# Substitutions in a minibinder against ribonuclease HII

The starting design was an 86-residue helical minibinder set against ribonuclease HII from Actinomycetes. All structures and binding effects described here were predicted by computation, and none was measured.

Target sequence: MSTFTSGIGIPRVQVRRDSGLYGYERALQRVGLAPVAGADEAGRGACAGPLVAGAVILSDAKSKQISGLRDSKLLTAAARERCYDQIVDKALAWSVVAVEPEECDRLGMHVANLEALRRALLRLDIAPTYVLTDGFSVDGLGVPGLSIWKGDRVAACVAAASVIAKVTRDRIMVELDAVYPEYEFAVHKGYCTPLHQGHLDRLGPTPTHRMRFDNVARTVRPGQVVRSFPGLHVGESCGHEESESDERRGS

Starting design: DDDDELSPEGYLGLYLTIAIQQYLKGQLSQEKMKKVLKEFEKYVKPIMEPASKEAYDNVVGFLSAVADGDKEKAKEYLSKISFLFQ

Computed backbone of the complex, before any changes:
């Protein structure tokens, strides 16, 4: 018999977008798979700053539902902060972790992303019985989980985790702007915008830049000492998506 | 309310995934798998059985075999429902 483990063997059943955010959690609750945790990350495609993962267990009480909750990328900055405040007040449990650029370089972004999600889930003060994630199955938890395509758009706990991760990472990038003012991290949040690349081309990388990214590595100045790691030229790609440009206008 | 329900396809995907996970790793109790089968029949049968009785019967056969811990029968049904995986 072919043995299937998380991410190996039989392709996972694709679960498409459905109406409402609470359907997965309700369905899991009805079969006794509660509490349910969601996890999601922010900054996978950025070339600077930490990779951040959030995990959330929401209450099933109607009075504890998070108003205005949706995919963090679809919210304005102000709406994300309002959702963040509700989540930290109303959730049964939540956590956040950061994987620093040094560890991202050492692990590679795929492994770093899975590790960040695992760490966030394991830090929850309440042990979940089922886990929902966006895009990647996470093993090593001792409980079953489902990776949902665009899970932050269709599952409330995943959407909440996306808000926790995004708000936390954006705050870190604003703090890094004060440390490295010449790079304007508060504007681009470490993504490879033309503004950011222009500063990189002129000044070279900082300790908070991810050296595994080709657009960063090529800007190393003559004589500059940078960290060395396995797979330096594996080709991590910066996230130059249309949503970055739209979010910049919405901020 | 209405925003708290999955589509029949959503319930199919969720409950089938749970059953596959149980078949492969055995992380759930048989009692929870019996609840999965019960919820599957409630939410999926009204749509799937009229569309294809054979497909519906094979998925129920798989879920039932998993709930009973019958790995040989589960393996047989799994091969018959592989068309549900893209």

The binder's first two helices lay against a target helix running from Tyr22 to Val31. From helix 1, Tyr11, Leu14, Tyr15 and Ile18 covered the target's Tyr24, Ala27, Leu28, Val31 and Leu33, while Gln21 hydrogen-bonded to target Tyr130 and the Gly145 backbone. From helix 2, Lys35 and Val36 met target Val31, and Glu39 and Tyr43 met target Arg30. At the binder's acidic N-terminus, Asp1 and Glu5 formed salt bridges with target Lys62 and Arg30, respectively.

## Round 1: G10Y and L14F

With G10Y and L14F, the binder underperformed the starting design in silico by a wide margin. In helix 1, Leu14 had rested against target Tyr24 and Leu28, while Gly10 had no stable contact. The variant could not be placed reliably. Added aromatic bulk may have crowded the interface, though neither substitution was isolated.

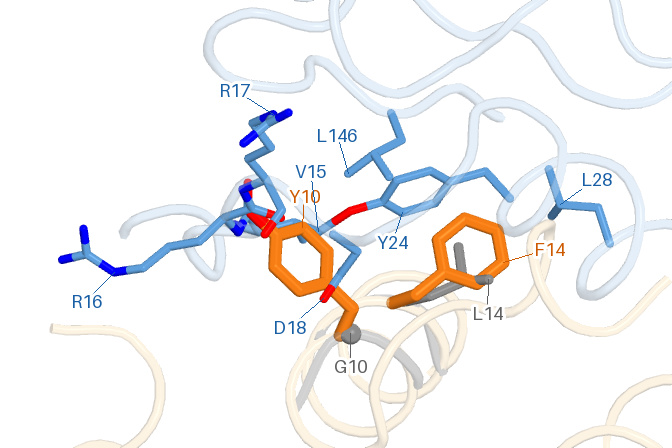
L14F and G10Y overlaid on the earlier pose, with old side chains gray, new ones orange and target residues, including Tyr24 and Leu28, blue. In every panel, a dashed line is a polar contact in that particular model; only those that persist from model to model count as bonds in the text.

## Round 2: L6F and F85H

The pair L6F and F85H underperformed the start heavily. The binder adopted another pose, in which loop residue 6 left target Gly23 and Tyr24 for Arg17. Near the binder's C-terminus, His85 only grazed target Val143, whereas Phe85 had lain against target Ile10.

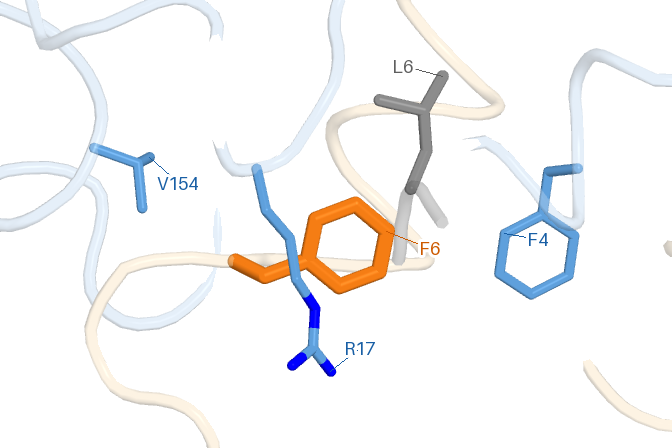
L6F with the old binder overlaid on the new pose, beside target Phe4, Arg17 and Val154.

## Round 3: D1Q and K75E

Substituting D1Q and K75E left computed performance about level, and the start was retained. Neutral Gln1 gave up the salt bridge to target Lys62, suggesting that it mattered little, while binder Asp3 gained a backbone hydrogen bond to target Tyr22. Position 75, in helix 4, stayed outside the interface.

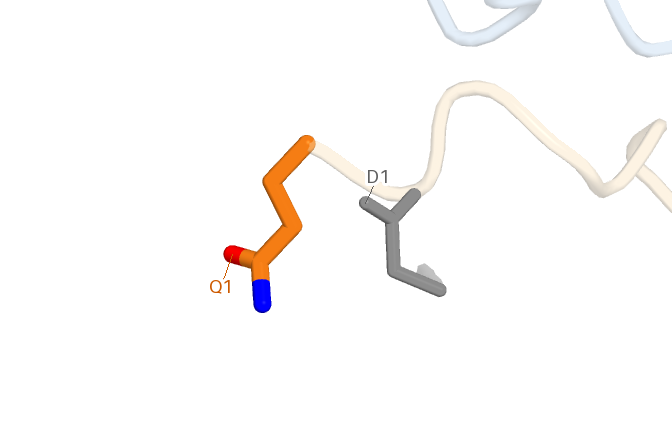
D1Q with the old binder overlaid on the new pose and no target residue near enough to draw.

## Round 4: D1L and L28P

The variant carrying D1L and L28P outperformed the start in silico and became the best design so far. Leu1 lost the bridge to target Lys62, and Pro28, in the loop after helix 1, lost leucine's contacts with target Leu33 and Pro144. The pose shifted, also parting binder Glu5 from target Arg30. These losses do not explain the gain, although a change in loop shape might have contributed.

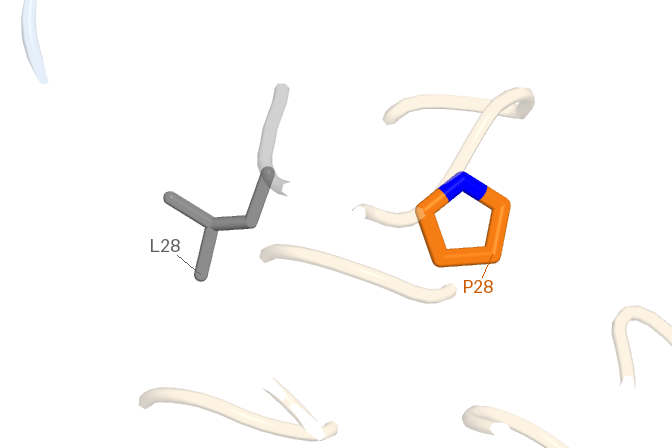
L28P with the old binder overlaid on the new pose and no target residue within drawing range.

## Round 5: D3E and E5M

Adding D3E and E5M made the new best design underperform sharply. Its N-terminal loop had formed backbone hydrogen bonds from Asp3 to target Leu21 and Tyr22, and from Glu5 to target Gly20. Afterwards Glu3 bonded to that glycine instead and Met5 merely brushed target Ser19, suggesting that the loop had slipped out of register.

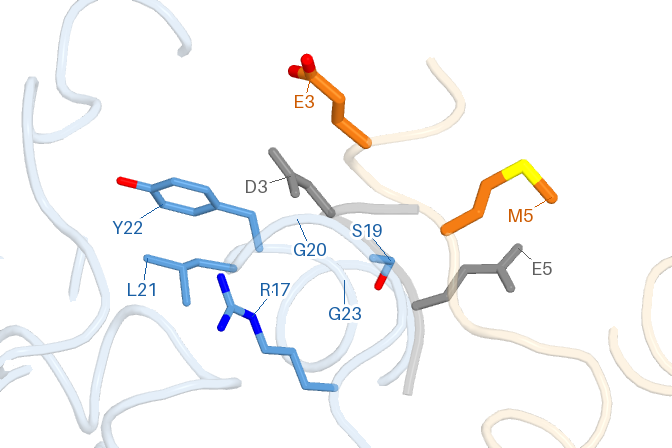
D3E and E5M beside target Ser19, Gly20, Leu21 and Tyr22.

## Round 6: D2A and E39H

Together, D2A and E39H greatly underperformed the best design so far, and the pose became uncertain. Binder Asp2 had only skimmed target Gly20, but Glu39 had formed a salt bridge with target Arg30. Histidine lacks the negative charge for that pairing, making E39H the likelier cause.

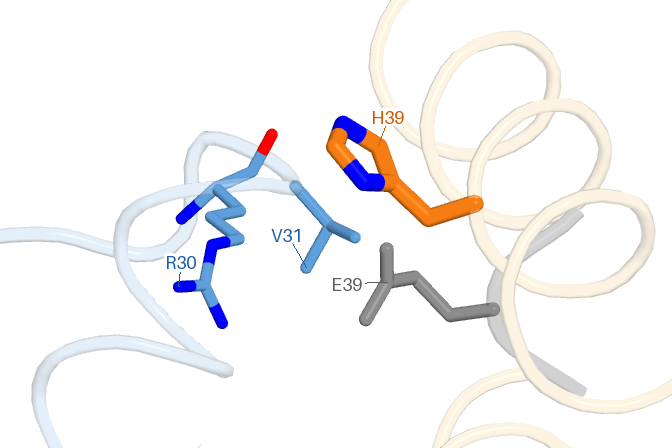
E39H beside target Arg30 and Val31.

## Round 7: D3E and A55I

A design with D3E and A55I performed on a par with the best so far and was not kept. The Glu3 backbone bonded to target Tyr22 and Gly23 rather than Leu21 and Tyr22, while position 55, in helix 3, made no lasting contact. Tolerance of D3E here pointed toward E5M as the liability in round 5.

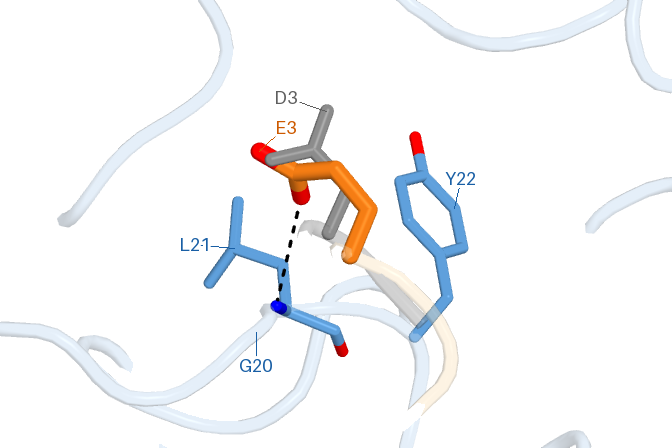
D3E beside target Gly20, Leu21 and Tyr22.

## Round 8: E5D and L6F

Combining E5D with L6F led to severe underperformance in silico. Asp5 hydrogen-bonded to target Ser19 in place of Gly20. Phe6 kept leucine's contacts with target Gly23 and Tyr24 and added Val15, but helix 1 lost packing against target Ala27 and Leu28. Both L6F variants had fared poorly, so the larger ring may have displaced the binder.

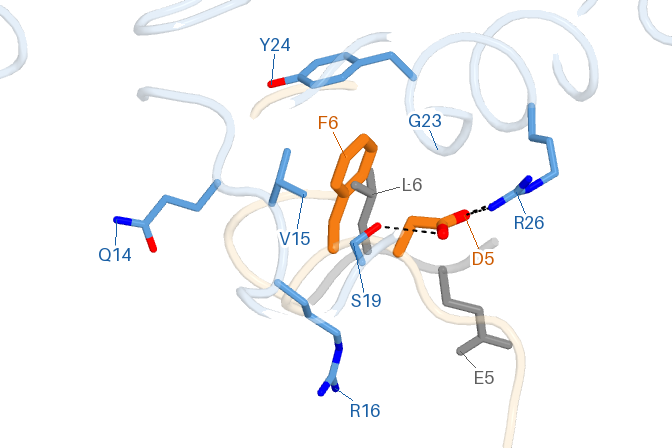
L6F and E5D with the old binder overlaid on the new pose, near target Val15, Ser19, Gly23 and Tyr24.

## Round 9: E5W and A55Q

The substitutions E5W and A55Q made little computed difference and were dropped. Trp5 leaned on target Ser19 without the backbone bond to Gly20, binder Asp4 lost its salt bridge to target Arg26, and Gln55 remained uninvolved. Position 5 apparently did not require an acid, though the contacts left unclear why the tryptophan variant fared better than the methionine one.

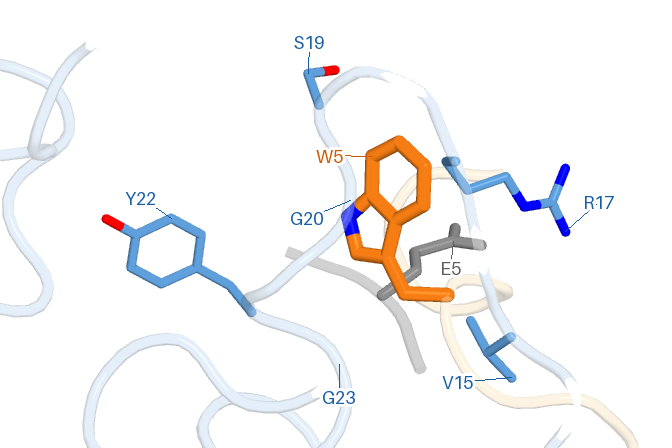
E5W beside target Arg17, Ser19 and Gly20.

## Round 10: Y11F and A51V

With Y11F and A51V, the design underperformed considerably. Phe11 still met target Ala27, and position 51, in helix 2, had no persistent contact either way. As the pose shifted, binder Tyr15 left target Ala27 and Glu5 regained its bridge to target Arg30. The missing tyrosine hydroxyl or valine's weaker helix preference could have been responsible.

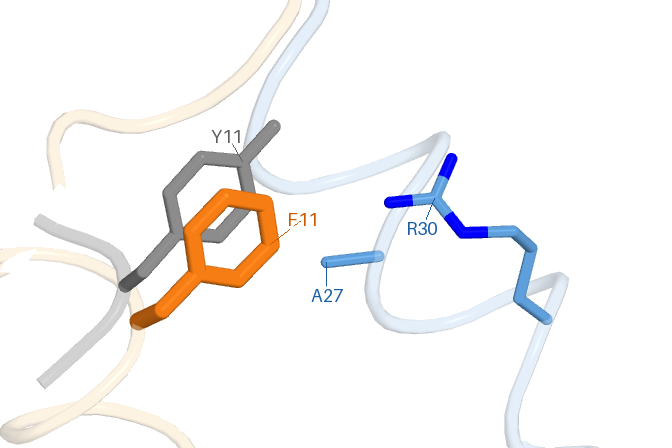
Y11F beside target Ala27 and Arg30.

## Round 11: Q21W and Y43D

The Q21W and Y43D variant substantially underperformed the best design so far. Trp21 lay along target Gly142, Val143 and Pro144 without glutamine's hydrogen bonds to target Tyr130 and Gly145. Asp43 replaced aromatic packing against target Arg30 with a salt bridge, but binder Lys42 also approached that arginine. Lost hydrogen bonds, lost packing and charge repulsion were all plausible costs.

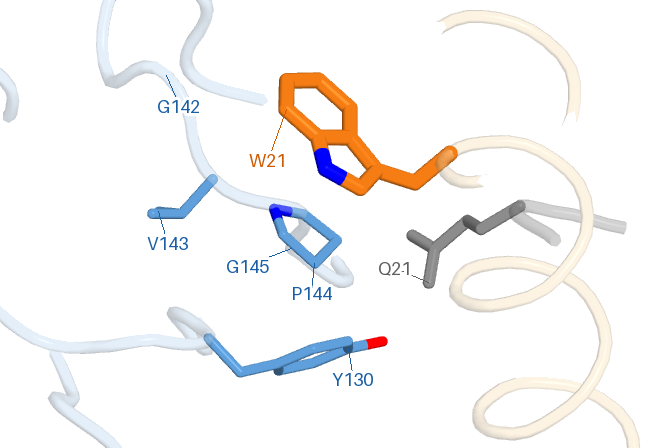
Q21W beside target Tyr130 and Gly142 through Gly145.

## Round 12: D4L and K35R

Introducing D4L and K35R caused marked underperformance. Leu4 could not reproduce the Asp4 salt bridge to target Arg26 and made only glancing contacts nearby. Arg35, in helix 2, met target Val31 as lysine had, so the N-terminal substitution seemed the more disruptive.

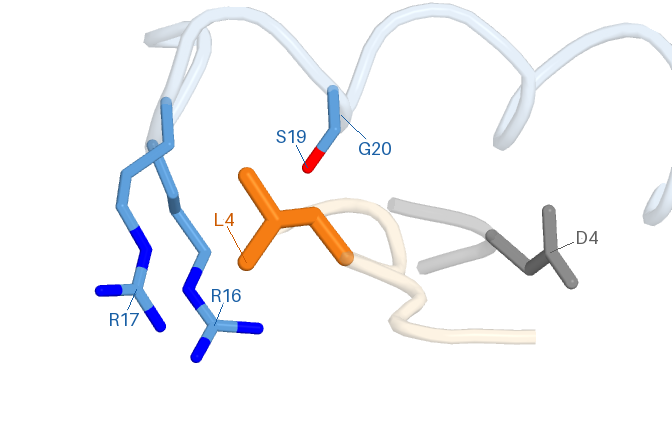
D4L with the old binder overlaid on the new pose, near target Arg16, Arg17, Ser19 and Gly20.

## Round 13: D3E and P28V

The pair D3E and P28V outperformed the round 4 design in silico and was carried forward. Glu3 kept the backbone bonds to target Leu21 and Tyr22 and extended them to Gly23. Val28 restored hydrophobic contact with target Leu33, although binder Tyr15 left target Ala27. Because D3E had brought no gain in round 7, valine or the combination probably mattered.

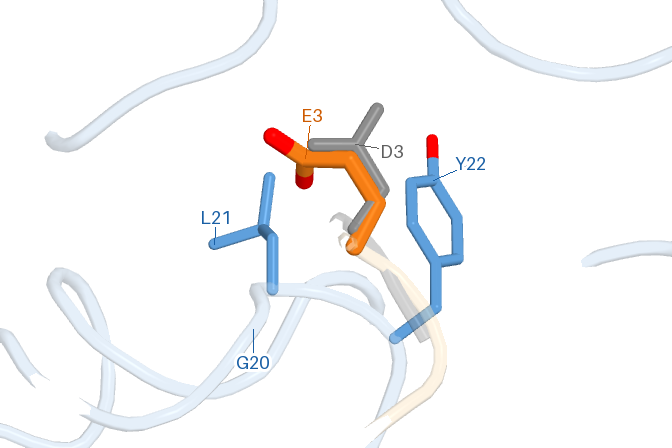
D3E with target Gly20, Leu21 and Tyr22.

## Round 14: E39Q and F85Y

Against this new best design, E39Q with F85Y underperformed by a large margin. Uncharged Gln39 lost both the salt bridge to target Arg30 and the contact with Val31, and the binder sat differently. Residue 85 exchanged a light touch on target Ile10 for similarly faint ones on Ser137, Gly145 and Leu146. As in round 6, charge loss at position 39 was a likely contributor.

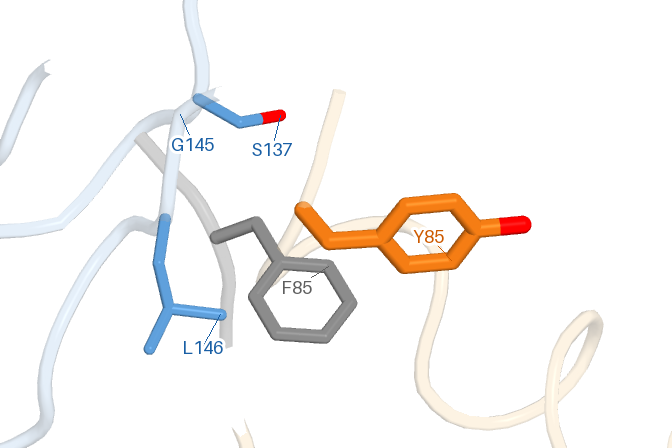
F85Y with the old binder overlaid on the new pose, beside target Ser137, Gly145 and Leu146.

## Round 15: D4Y and Q22S

A variant bearing D4Y and Q22S roughly matched the best design so far without replacing it. Tyr4 lay against target Tyr22 and Arg26 and hydrogen-bonded to Gln65, perhaps compensating for the lost salt bridge as leucine had not. Binder position 22, in helix 1, had no regular partner on the target before or after.

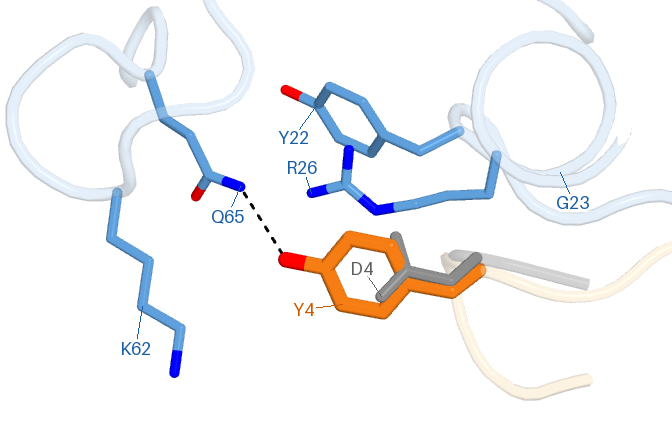
D4Y beside target Tyr22, Arg26 and Gln65.

## Round 16: D4E and Q27E

When D4E and Q27E were introduced, the design underperformed steeply and yielded no dependable pose. Asp4 had paired with target Arg26, and the binder's loop residue Gln27 had rested on target Pro144. The longer acid at position 4 may have fitted poorly, or a charge beside the nonpolar proline may have been costly.

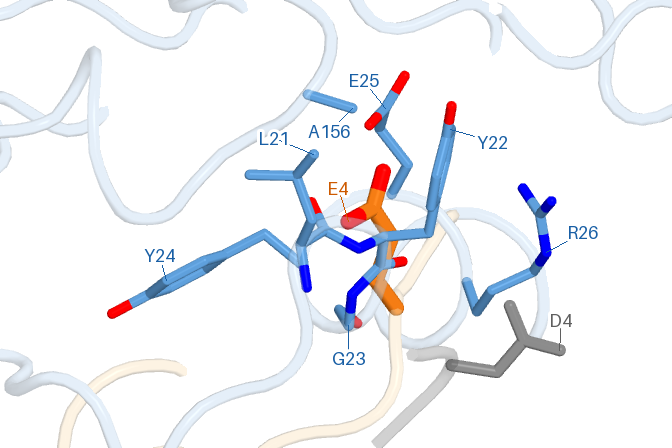
D4E overlaid on the earlier pose, near target Tyr22, Glu25 and Arg26.

## Round 17: E5M and T17N

Pairing E5M with T17N gave a design that strongly underperformed in silico and could not be positioned with confidence. Glu5 had bonded to the target's Gly20 backbone, while Thr17, in helix 1, had lightly touched target Pro11, Tyr130 and Leu146. Methionine had accompanied a large loss before, but the more polar asparagine could also have contributed.

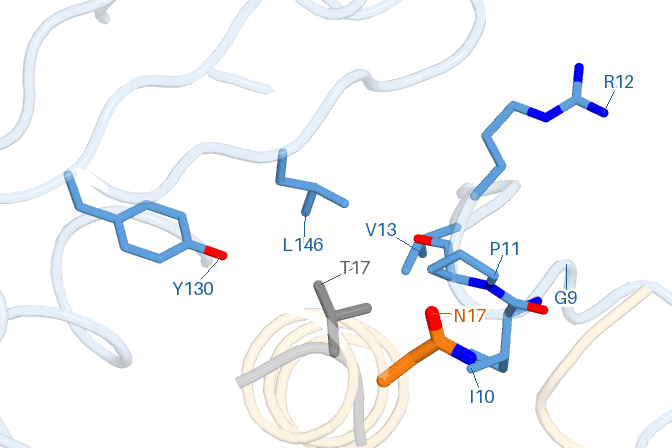
T17N overlaid on the earlier pose, near target Pro11, Tyr130 and Leu146.

## The final design: D1L, D3E and L28V

The round 13 design was the best overall and outperformed the start in silico. In its confidently predicted interface, Leu1 lay against target Asp18, Ser19 and Gly20.

Final design: LDEDELSPEGYLGLYLTIAIQQYLKGQVSQEKMKKVLKEFEKYVKPIMEPASKEAYDNVVGFLSAVADGDKEKAKEYLSKISFLFQ

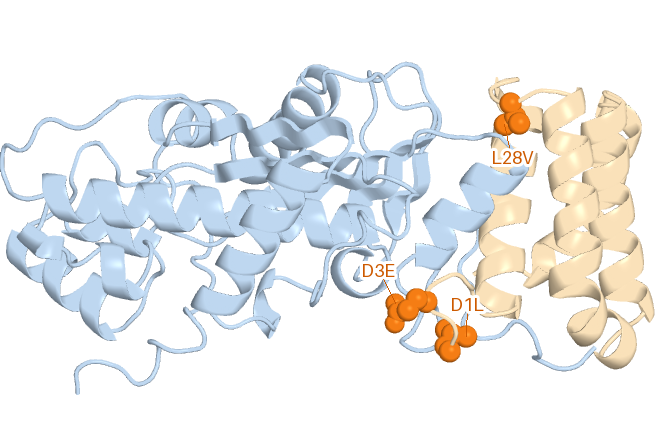
The whole final complex, with the target pale blue, the binder pale orange and side chains that differ from the start as orange spheres.

## What the target wants from a binder

The predictions favored moderately sized hydrophobic side chains over the target helix and adjoining loop: binder Leu6 and Leu14 around target Tyr24, Ile18 and Val28 on target Leu33, and Val36 on target Val31. Around these, they favored an acid at position 39 and tyrosines at 11 and 43 facing target Arg30, with Gln21 hydrogen-bonding to target Tyr130 and Gly145.

At the binder's N-terminus, they favored backbone pairing with target Gly20 through Gly23, and aspartate or tyrosine at position 4 against target Arg26. Since substitutions came in pairs, individual liabilities remained inferences. The predictions argued most consistently against phenylalanine at 6, methionine at 5 and loss of the acid at 39, and more tentatively against aromatic bulk at 10, 14 and 21.